Mutating a minibinder against a DUF4145 domain-containing protein

The target is a DUF4145 domain-containing protein from Gammaproteobacteria, and the sequence used here may be a single domain of it. Its binding site is a largely helical surface where hydrophobic side chains lie alongside charged and polar ones.

Target sequence: MNFEKLSQSWSELADLGAFAETYAHLDPQSSLVKLRCYVEKLVGVIYSELKLPTEPNSTFMDRLSNSSFTAVVPKVILDKLHAVRIYGNKAAHECVC

The binder has 63 residues and meets the site with two helices.

Starting binder sequence: MMTKKETMEVAAVIFKETAKVAKEFVKKLEKDPKPSSATKLLIALFKGFAEMYVRARKKLLAN

This is the structural model for those sequences.
Amino acid sequence: MNFEKLSQSWSELADLGAFAETYAHLDPQSSLVKLRCYVEKLVGVIYSELKLPTEPNSTFMDRLSNSSFTAVVPKVILDKLHAVRIYGNKAAHECVC
Amino acid sequence: MMTKKETMEVAAVIFKETAKVAKEFVKKLEKDPKPSSATKLLIALFKGFAEMYVRARKKLLAN
């Protein structure tokens, strides 16, 4: 068990969530970008702690779609994780201007 | 191209719906009388996830 690594992951989730909350009204585009980062980290914690198989160079979309992951997370959750991925990407792309 | 107003509207829907389904998932998992360590992890992660969205949505809707 790597307690230091898990503790860092929980701290990072708290920081990302605090950012998303703080900027939700002031800068909702940045909030959505950070929520994507939050979800990406959350999924990473699930993979690491549940020992789910990982592929080298897998993308975030690949990880959400992997059958090992979809077996442990219900479809309604998967749909919302994908929505956060899509709209977080749109917020990052469309707000750069 | 999304404006700030459009982004706020999309975020409000995403935050509300995601918090709802995360809470429902947690309630389902909490019905297990002898949860595994995997179940305990999922409960902890999705509770934090749902709470984050509830707080973010409250902030988003503040005037």

All structures and effects described here come from computation, and none from experiment. Each mutant is made from and compared with the parent, meaning the best design so far. Target residues are marked as such, and all others belong to the binder.

1. What happens when Val21 in helix 1 is changed to Gly? Computed binding goes down. Val21 rests against target Val76, Ile77 and Lys80, and glycine has no side chain to offer them. It may also loosen the helix, but the mutant cannot be placed reliably on the target, so both explanations are tentative.

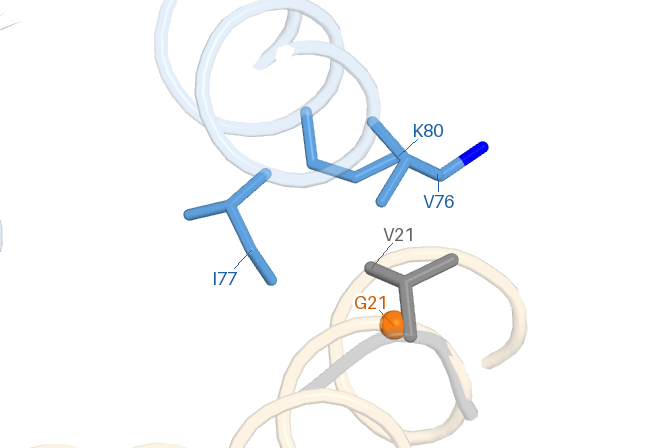
Val21 to Gly near target Val76, Ile77 and Lys80, with old side chains in gray, new ones in orange and target residues in blue. Dashes in these pictures mark polar contacts in a single prediction; the description keeps to bonds found in a majority of the models.

2. How does Lys59 to Leu, in helix 2, fare? It is computed to be strongly unfavorable. Lys59 lies against target Glu21, so leucine may give up a useful positive charge beside an acidic residue. The modelled complex is too uncertain to confirm this.

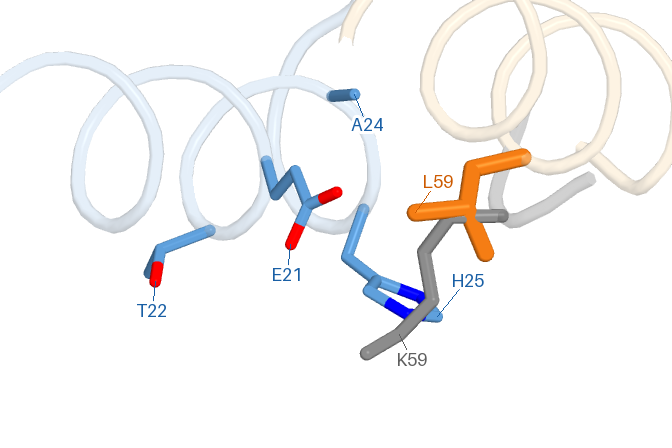
Lys59 to Leu near target Glu21, Thr22, Ala24 and His25.

3. What does Leu45 to His do in helix 2? Computed binding goes down sharply. Leu45 sits among target Trp10, Val45 and Ile46, a hydrophobic patch that probably suits a polar ring poorly. No dependable structure shows where the histidine goes.

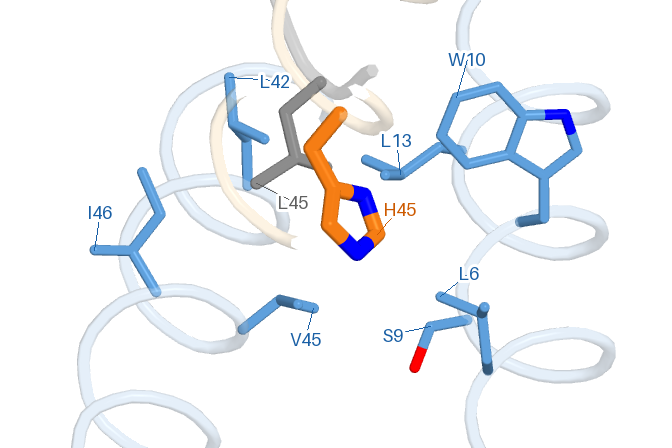
Leu45 to His near target Trp10, Leu42, Val45 and Ile46.

4. What about Val21 to Asp? Computed binding goes up, and this mutant becomes the parent. Asp21 stays against target Val76, lets go of target Ile77 and forms a salt bridge with target Lys80. Pairing with the lysine's charge appears to be worth more than valine's packing. Elsewhere, Thr7 reaches target Leu32 and Ala38 reaches target Leu50.

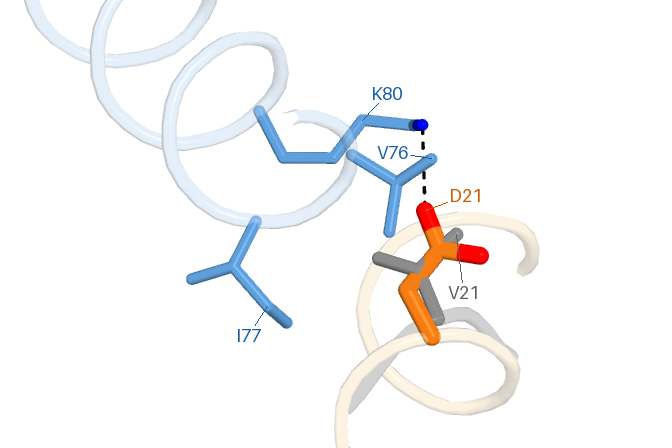
Val21 to Asp near target Val76, Ile77 and Lys80.

5. What follows from Met1 to Asn together with Ala11 to Leu? Computed binding goes up greatly, and both mutations join Asp21 in the new parent. In the opening loop, Met1 touches target Glu94, whereas Asn1 has no lasting partner. In helix 1, Leu11 keeps alanine's contact with target Leu32 and extends to target Pro28. Ile14 shifts from target Tyr87 to target Val84, and Glu17 leaves target Lys80. Fuller hydrophobic packing by Leu11 is a plausible cause, though this mutant does not separate the two mutations.

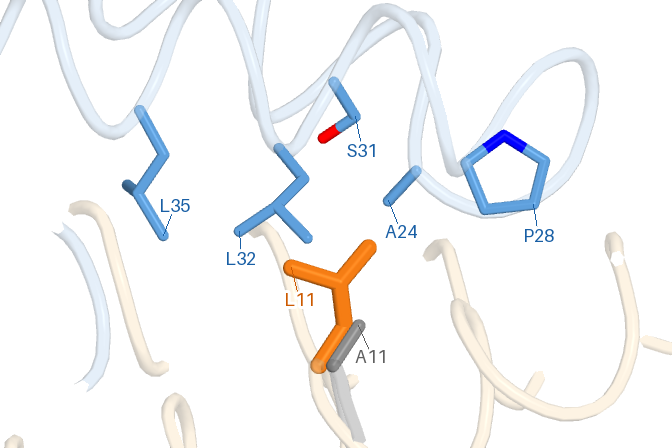
Ala11 to Leu near target Ala24, Pro28, Ser31 and Leu32.

6. How do Ala56 to Asn and Leu60 to Gln, late in helix 2, compare with the parent? Together they are computed to be strongly unfavorable. Asn56 still lies against target Glu21 and adds a hydrogen bond to its backbone. Leu60 contacts target Ala24 and makes a backbone hydrogen bond with target His25, while Gln60 only grazes that histidine. Phe46 and Phe49 also lose some packing. These losses may outweigh the new bond, but neither mutation can be singled out.

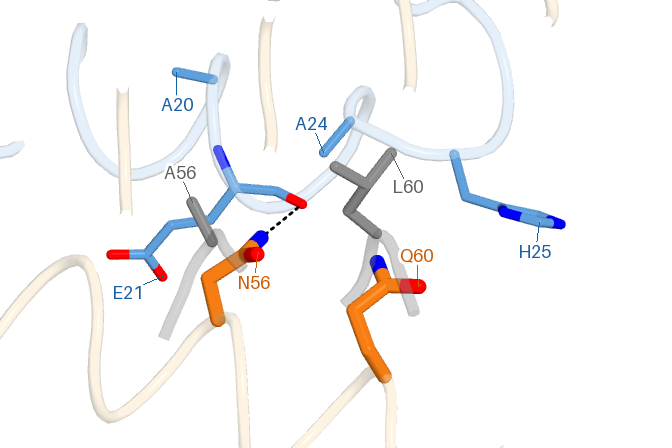
Ala56 to Asn and Leu60 to Gln near target Glu21, Ala24 and His25.

7. What if Val10 to Phe is paired with Leu11 to Ala in helix 1? Computed binding goes down. Phe10 keeps valine's contact with target Tyr87 and adds target Leu32 and Ala83, but Ala11 no longer holds target Pro28 or Leu32. The added ring apparently fails to make up for the missing leucine, although its own effect is unknown.

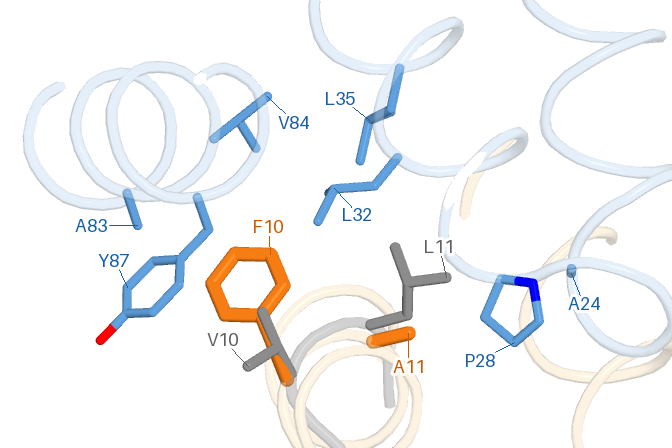
Val10 to Phe and Leu11 to Ala near target Pro28, Leu32, Ala83 and Tyr87.

8. What is the effect of Leu11 to Gln? Computed binding goes down steeply. Glutamine still touches target Pro28 and Leu32, and it forms hydrogen bonds to target Ser31 and the backbone of target Pro28. Those bonds probably do not repay the cost of taking an amide out of water. Phe15, Phe46 and Leu60 lose interactions as well.

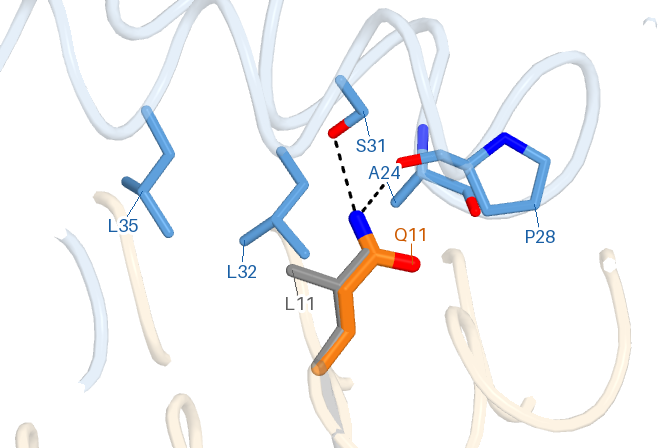
Leu11 to Gln near target Pro28, Ser31 and Leu32.

9. And Leu11 to Pro? This is computed to be highly unfavorable. Proline also contacts target Pro28 and Leu32, but it lacks the backbone NH that a helix uses for hydrogen bonding. A distorted helix 1 could explain why Lys4 and Thr7 both come away from target Pro28.

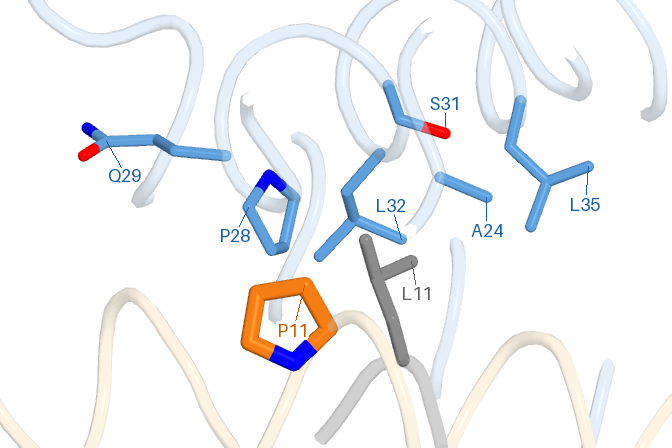
Leu11 to Pro near target Pro28, Gln29 and Leu32.

10. Does Phe46 to Trp, in helix 2, make a difference? Computed binding is about the same, so the parent keeps Phe46. Both rings lie against target Ile46, Val73 and Ile77, and tryptophan also reaches target Leu42. There seems to be room for the larger ring, with packing gained at Leu41 and Leu42 of the binder perhaps offset by losses at Ala38 and Phe49.

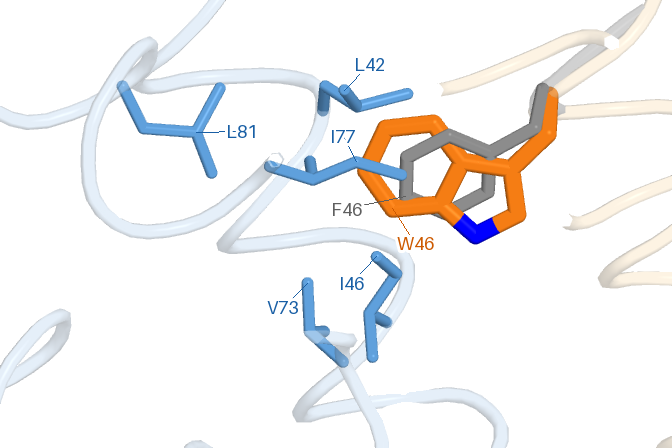
Phe46 to Trp near target Leu42, Ile46, Val73 and Ile77.

11. What comes of Thr18 to Trp plus Asp21 to Tyr in helix 1? The pair is computed to be strongly unfavorable. Thr18 touches only target Lys80, while Trp18 also reaches target Val39, Leu81 and Val84. Tyr21 rests on target Val76 and Lys80 but cannot keep the salt bridge. The lost charge may be responsible, or tryptophan may crowd Phe15, Phe46 and Phe49, which all lose some packing.

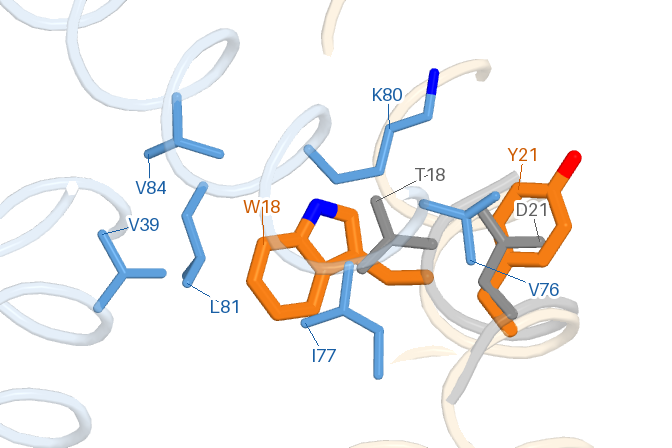
Thr18 to Trp and Asp21 to Tyr near target Val39, Val76, Lys80, Leu81 and Val84.

12. How does Ile14 to Leu, in helix 1, turn out? It is computed to be roughly neutral, and Ile14 stays. Both side chains contact target Val84, with leucine trading target Ala83 for target Lys80. Either shape of this hydrophobic side chain seems to serve.

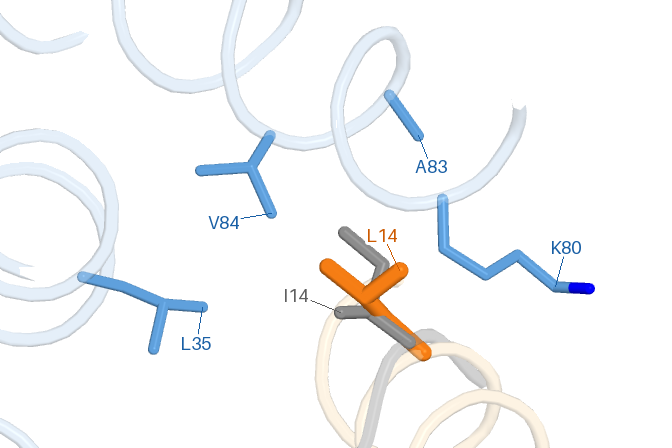
Ile14 to Leu near target Lys80, Ala83 and Val84.

13. What happens with Met52 to Gly in helix 2? Computed binding goes down sharply. Met52 stretches across target Gly17, Leu35 and Tyr38, and glycine maintains no contact. An empty space and a more flexible helix are likely costs, and a new salt bridge from Lys59 to target Glu21 does not compensate.

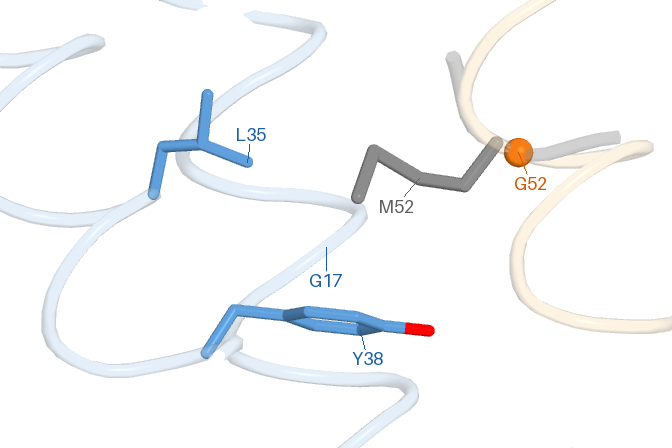
Met52 to Gly near target Gly17, Leu35 and Tyr38.

14. What does Leu45 to Met do? It leaves computed binding essentially unchanged, and Leu45 is retained. Methionine meets target Trp10, Leu42, Val45 and Ile46 just as leucine does, which suggests that this patch accepts another hydrophobic side chain of similar size.

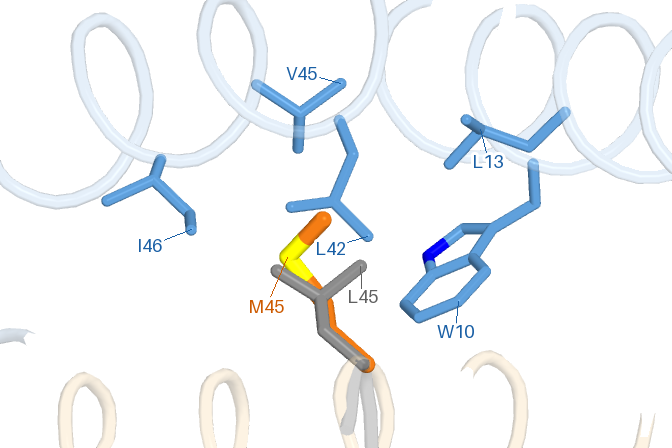
Leu45 to Met near target Trp10, Leu42, Val45 and Ile46.

15. How do Thr7 to Val, in helix 1, and Leu45 to Lys fare together? Computed binding goes down greatly, and the binder sits differently on the target. Val7 keeps target Pro28 but loses target Gln29 and Leu32. Lys45 leaves the hydrophobic patch and forms a hydrogen bond to target Ser7. The cost of burying a charge may drive the move, though Val7 could contribute.

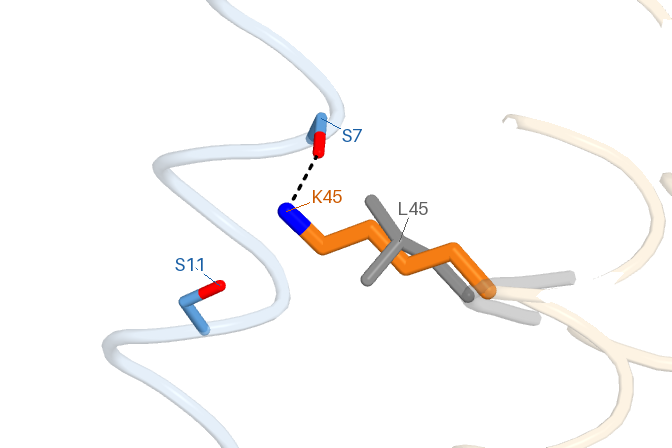
Leu45 to Lys near target Ser7 and Ser11, with the old binder laid onto the new pose.

16. What is the result of Leu60 to Phe? It is computed to be highly unfavorable. Phe60 still touches target Ala24, but the backbone hydrogen bond with target His25 disappears and Phe15 parts from target Leu35. Glu17 does gain a salt bridge with target Lys80. The ring may fit this end of the site poorly, though the contacts do not fully explain so large a drop.

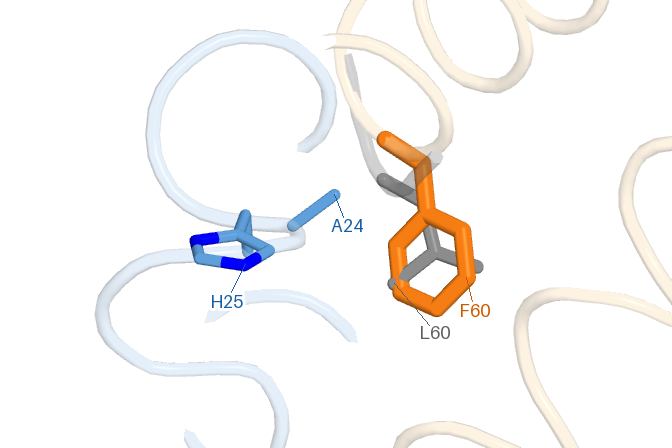
Leu60 to Phe near target Ala24 and His25.

17. What about Phe49 to Met in helix 2? The mutation is computed to be favorable and passes into the parent. Phe49 contacts target Tyr38, Val39, Leu42 and Leu81, whereas Met49 keeps only target Tyr38 and Leu42, so its own contacts do not explain the gain. The flexible side chain may let the helix settle better, since Leu41 now meets target Val45 and Lys59 forms a salt bridge with target Glu21.

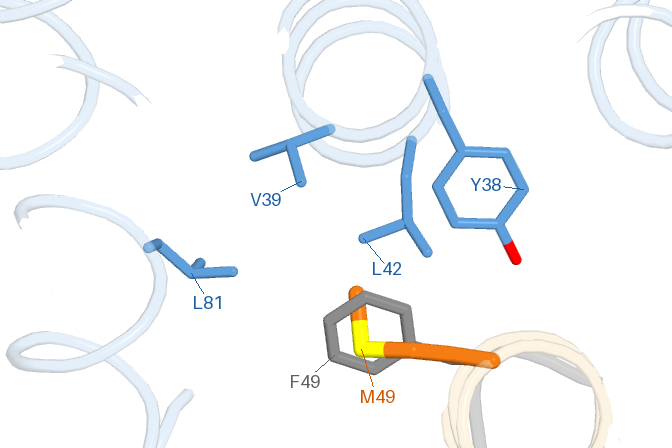
Phe49 to Met near target Tyr38, Val39, Leu42 and Leu81.

18. How does Met8 to Trp, in helix 1, compare? Computed binding holds about level, and the parent keeps Met8. Methionine lies against target Pro28, which tryptophan merely brushes. Leu41 loses target Val45, and Leu60 loses its hydrogen bond with target His25. The contacts do not show why these losses cost so little.

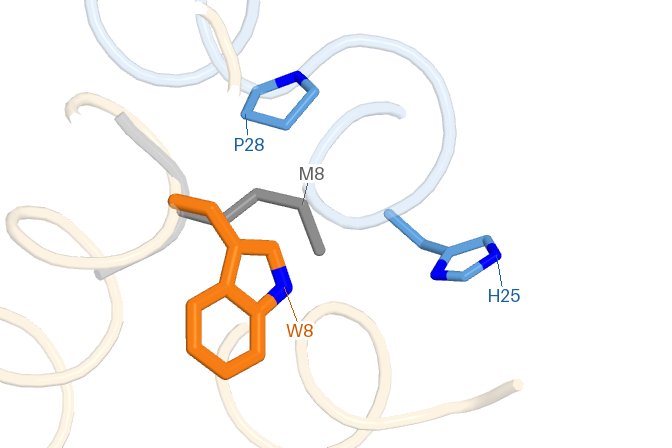
Met8 to Trp near target His25 and Pro28.

The best design overall is mutant 17, which carries Met1 to Asn, Ala11 to Leu, Val21 to Asp and Phe49 to Met. Its computed binding is far better than that of the starting binder, and its interface is predicted with confidence.

Final binder sequence: NMTKKETMEVLAVIFKETAKDAKEFVKKLEKDPKPSSATKLLIALFKGMAEMYVRARKKLLAN

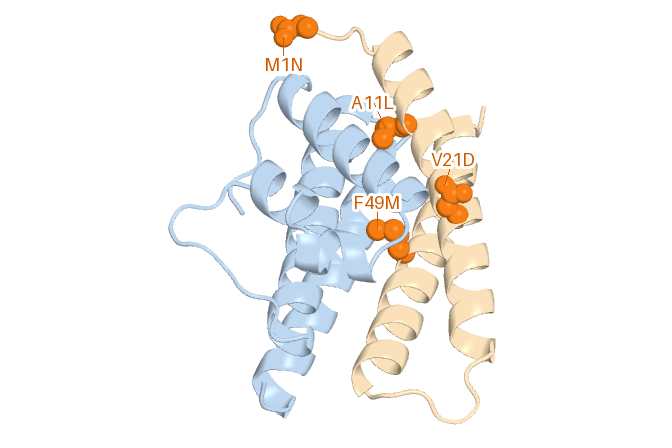
The whole final complex, with the target in pale blue, the binder in pale orange and the side chains that differ from the start as orange spheres.

Against this target, the predictions favor a hydrophobic face spread over both binder helices, supported by matching charges. In helix 1, they favor Leu11 against target Pro28 and Leu32, Ile or Leu at position 14 against target Val84, and an acidic Asp21 paired with target Lys80.

In helix 2, they favor Leu or Met at position 45 in the patch around target Trp10, and Phe or Trp at position 46 against target Ile46, Val73 and Ile77. Beside target Tyr38, Met is preferred to Phe at position 49 and strongly preferred to Gly at position 52. Toward the end of the helix, they favor a positive Lys59, which joins Arg55 in pairing with target Glu21, and Leu60 next to target Ala24 and His25.

The predictions argue against polar side chains at positions 11 and 45, proline at 11, glycine at 21 or 52, leucine at 59 and phenylalanine at 60. Extra hydrogen bonds or bulk do not by themselves raise computed binding, which appears to depend more on each side chain suiting the shape and polarity of the surface it meets.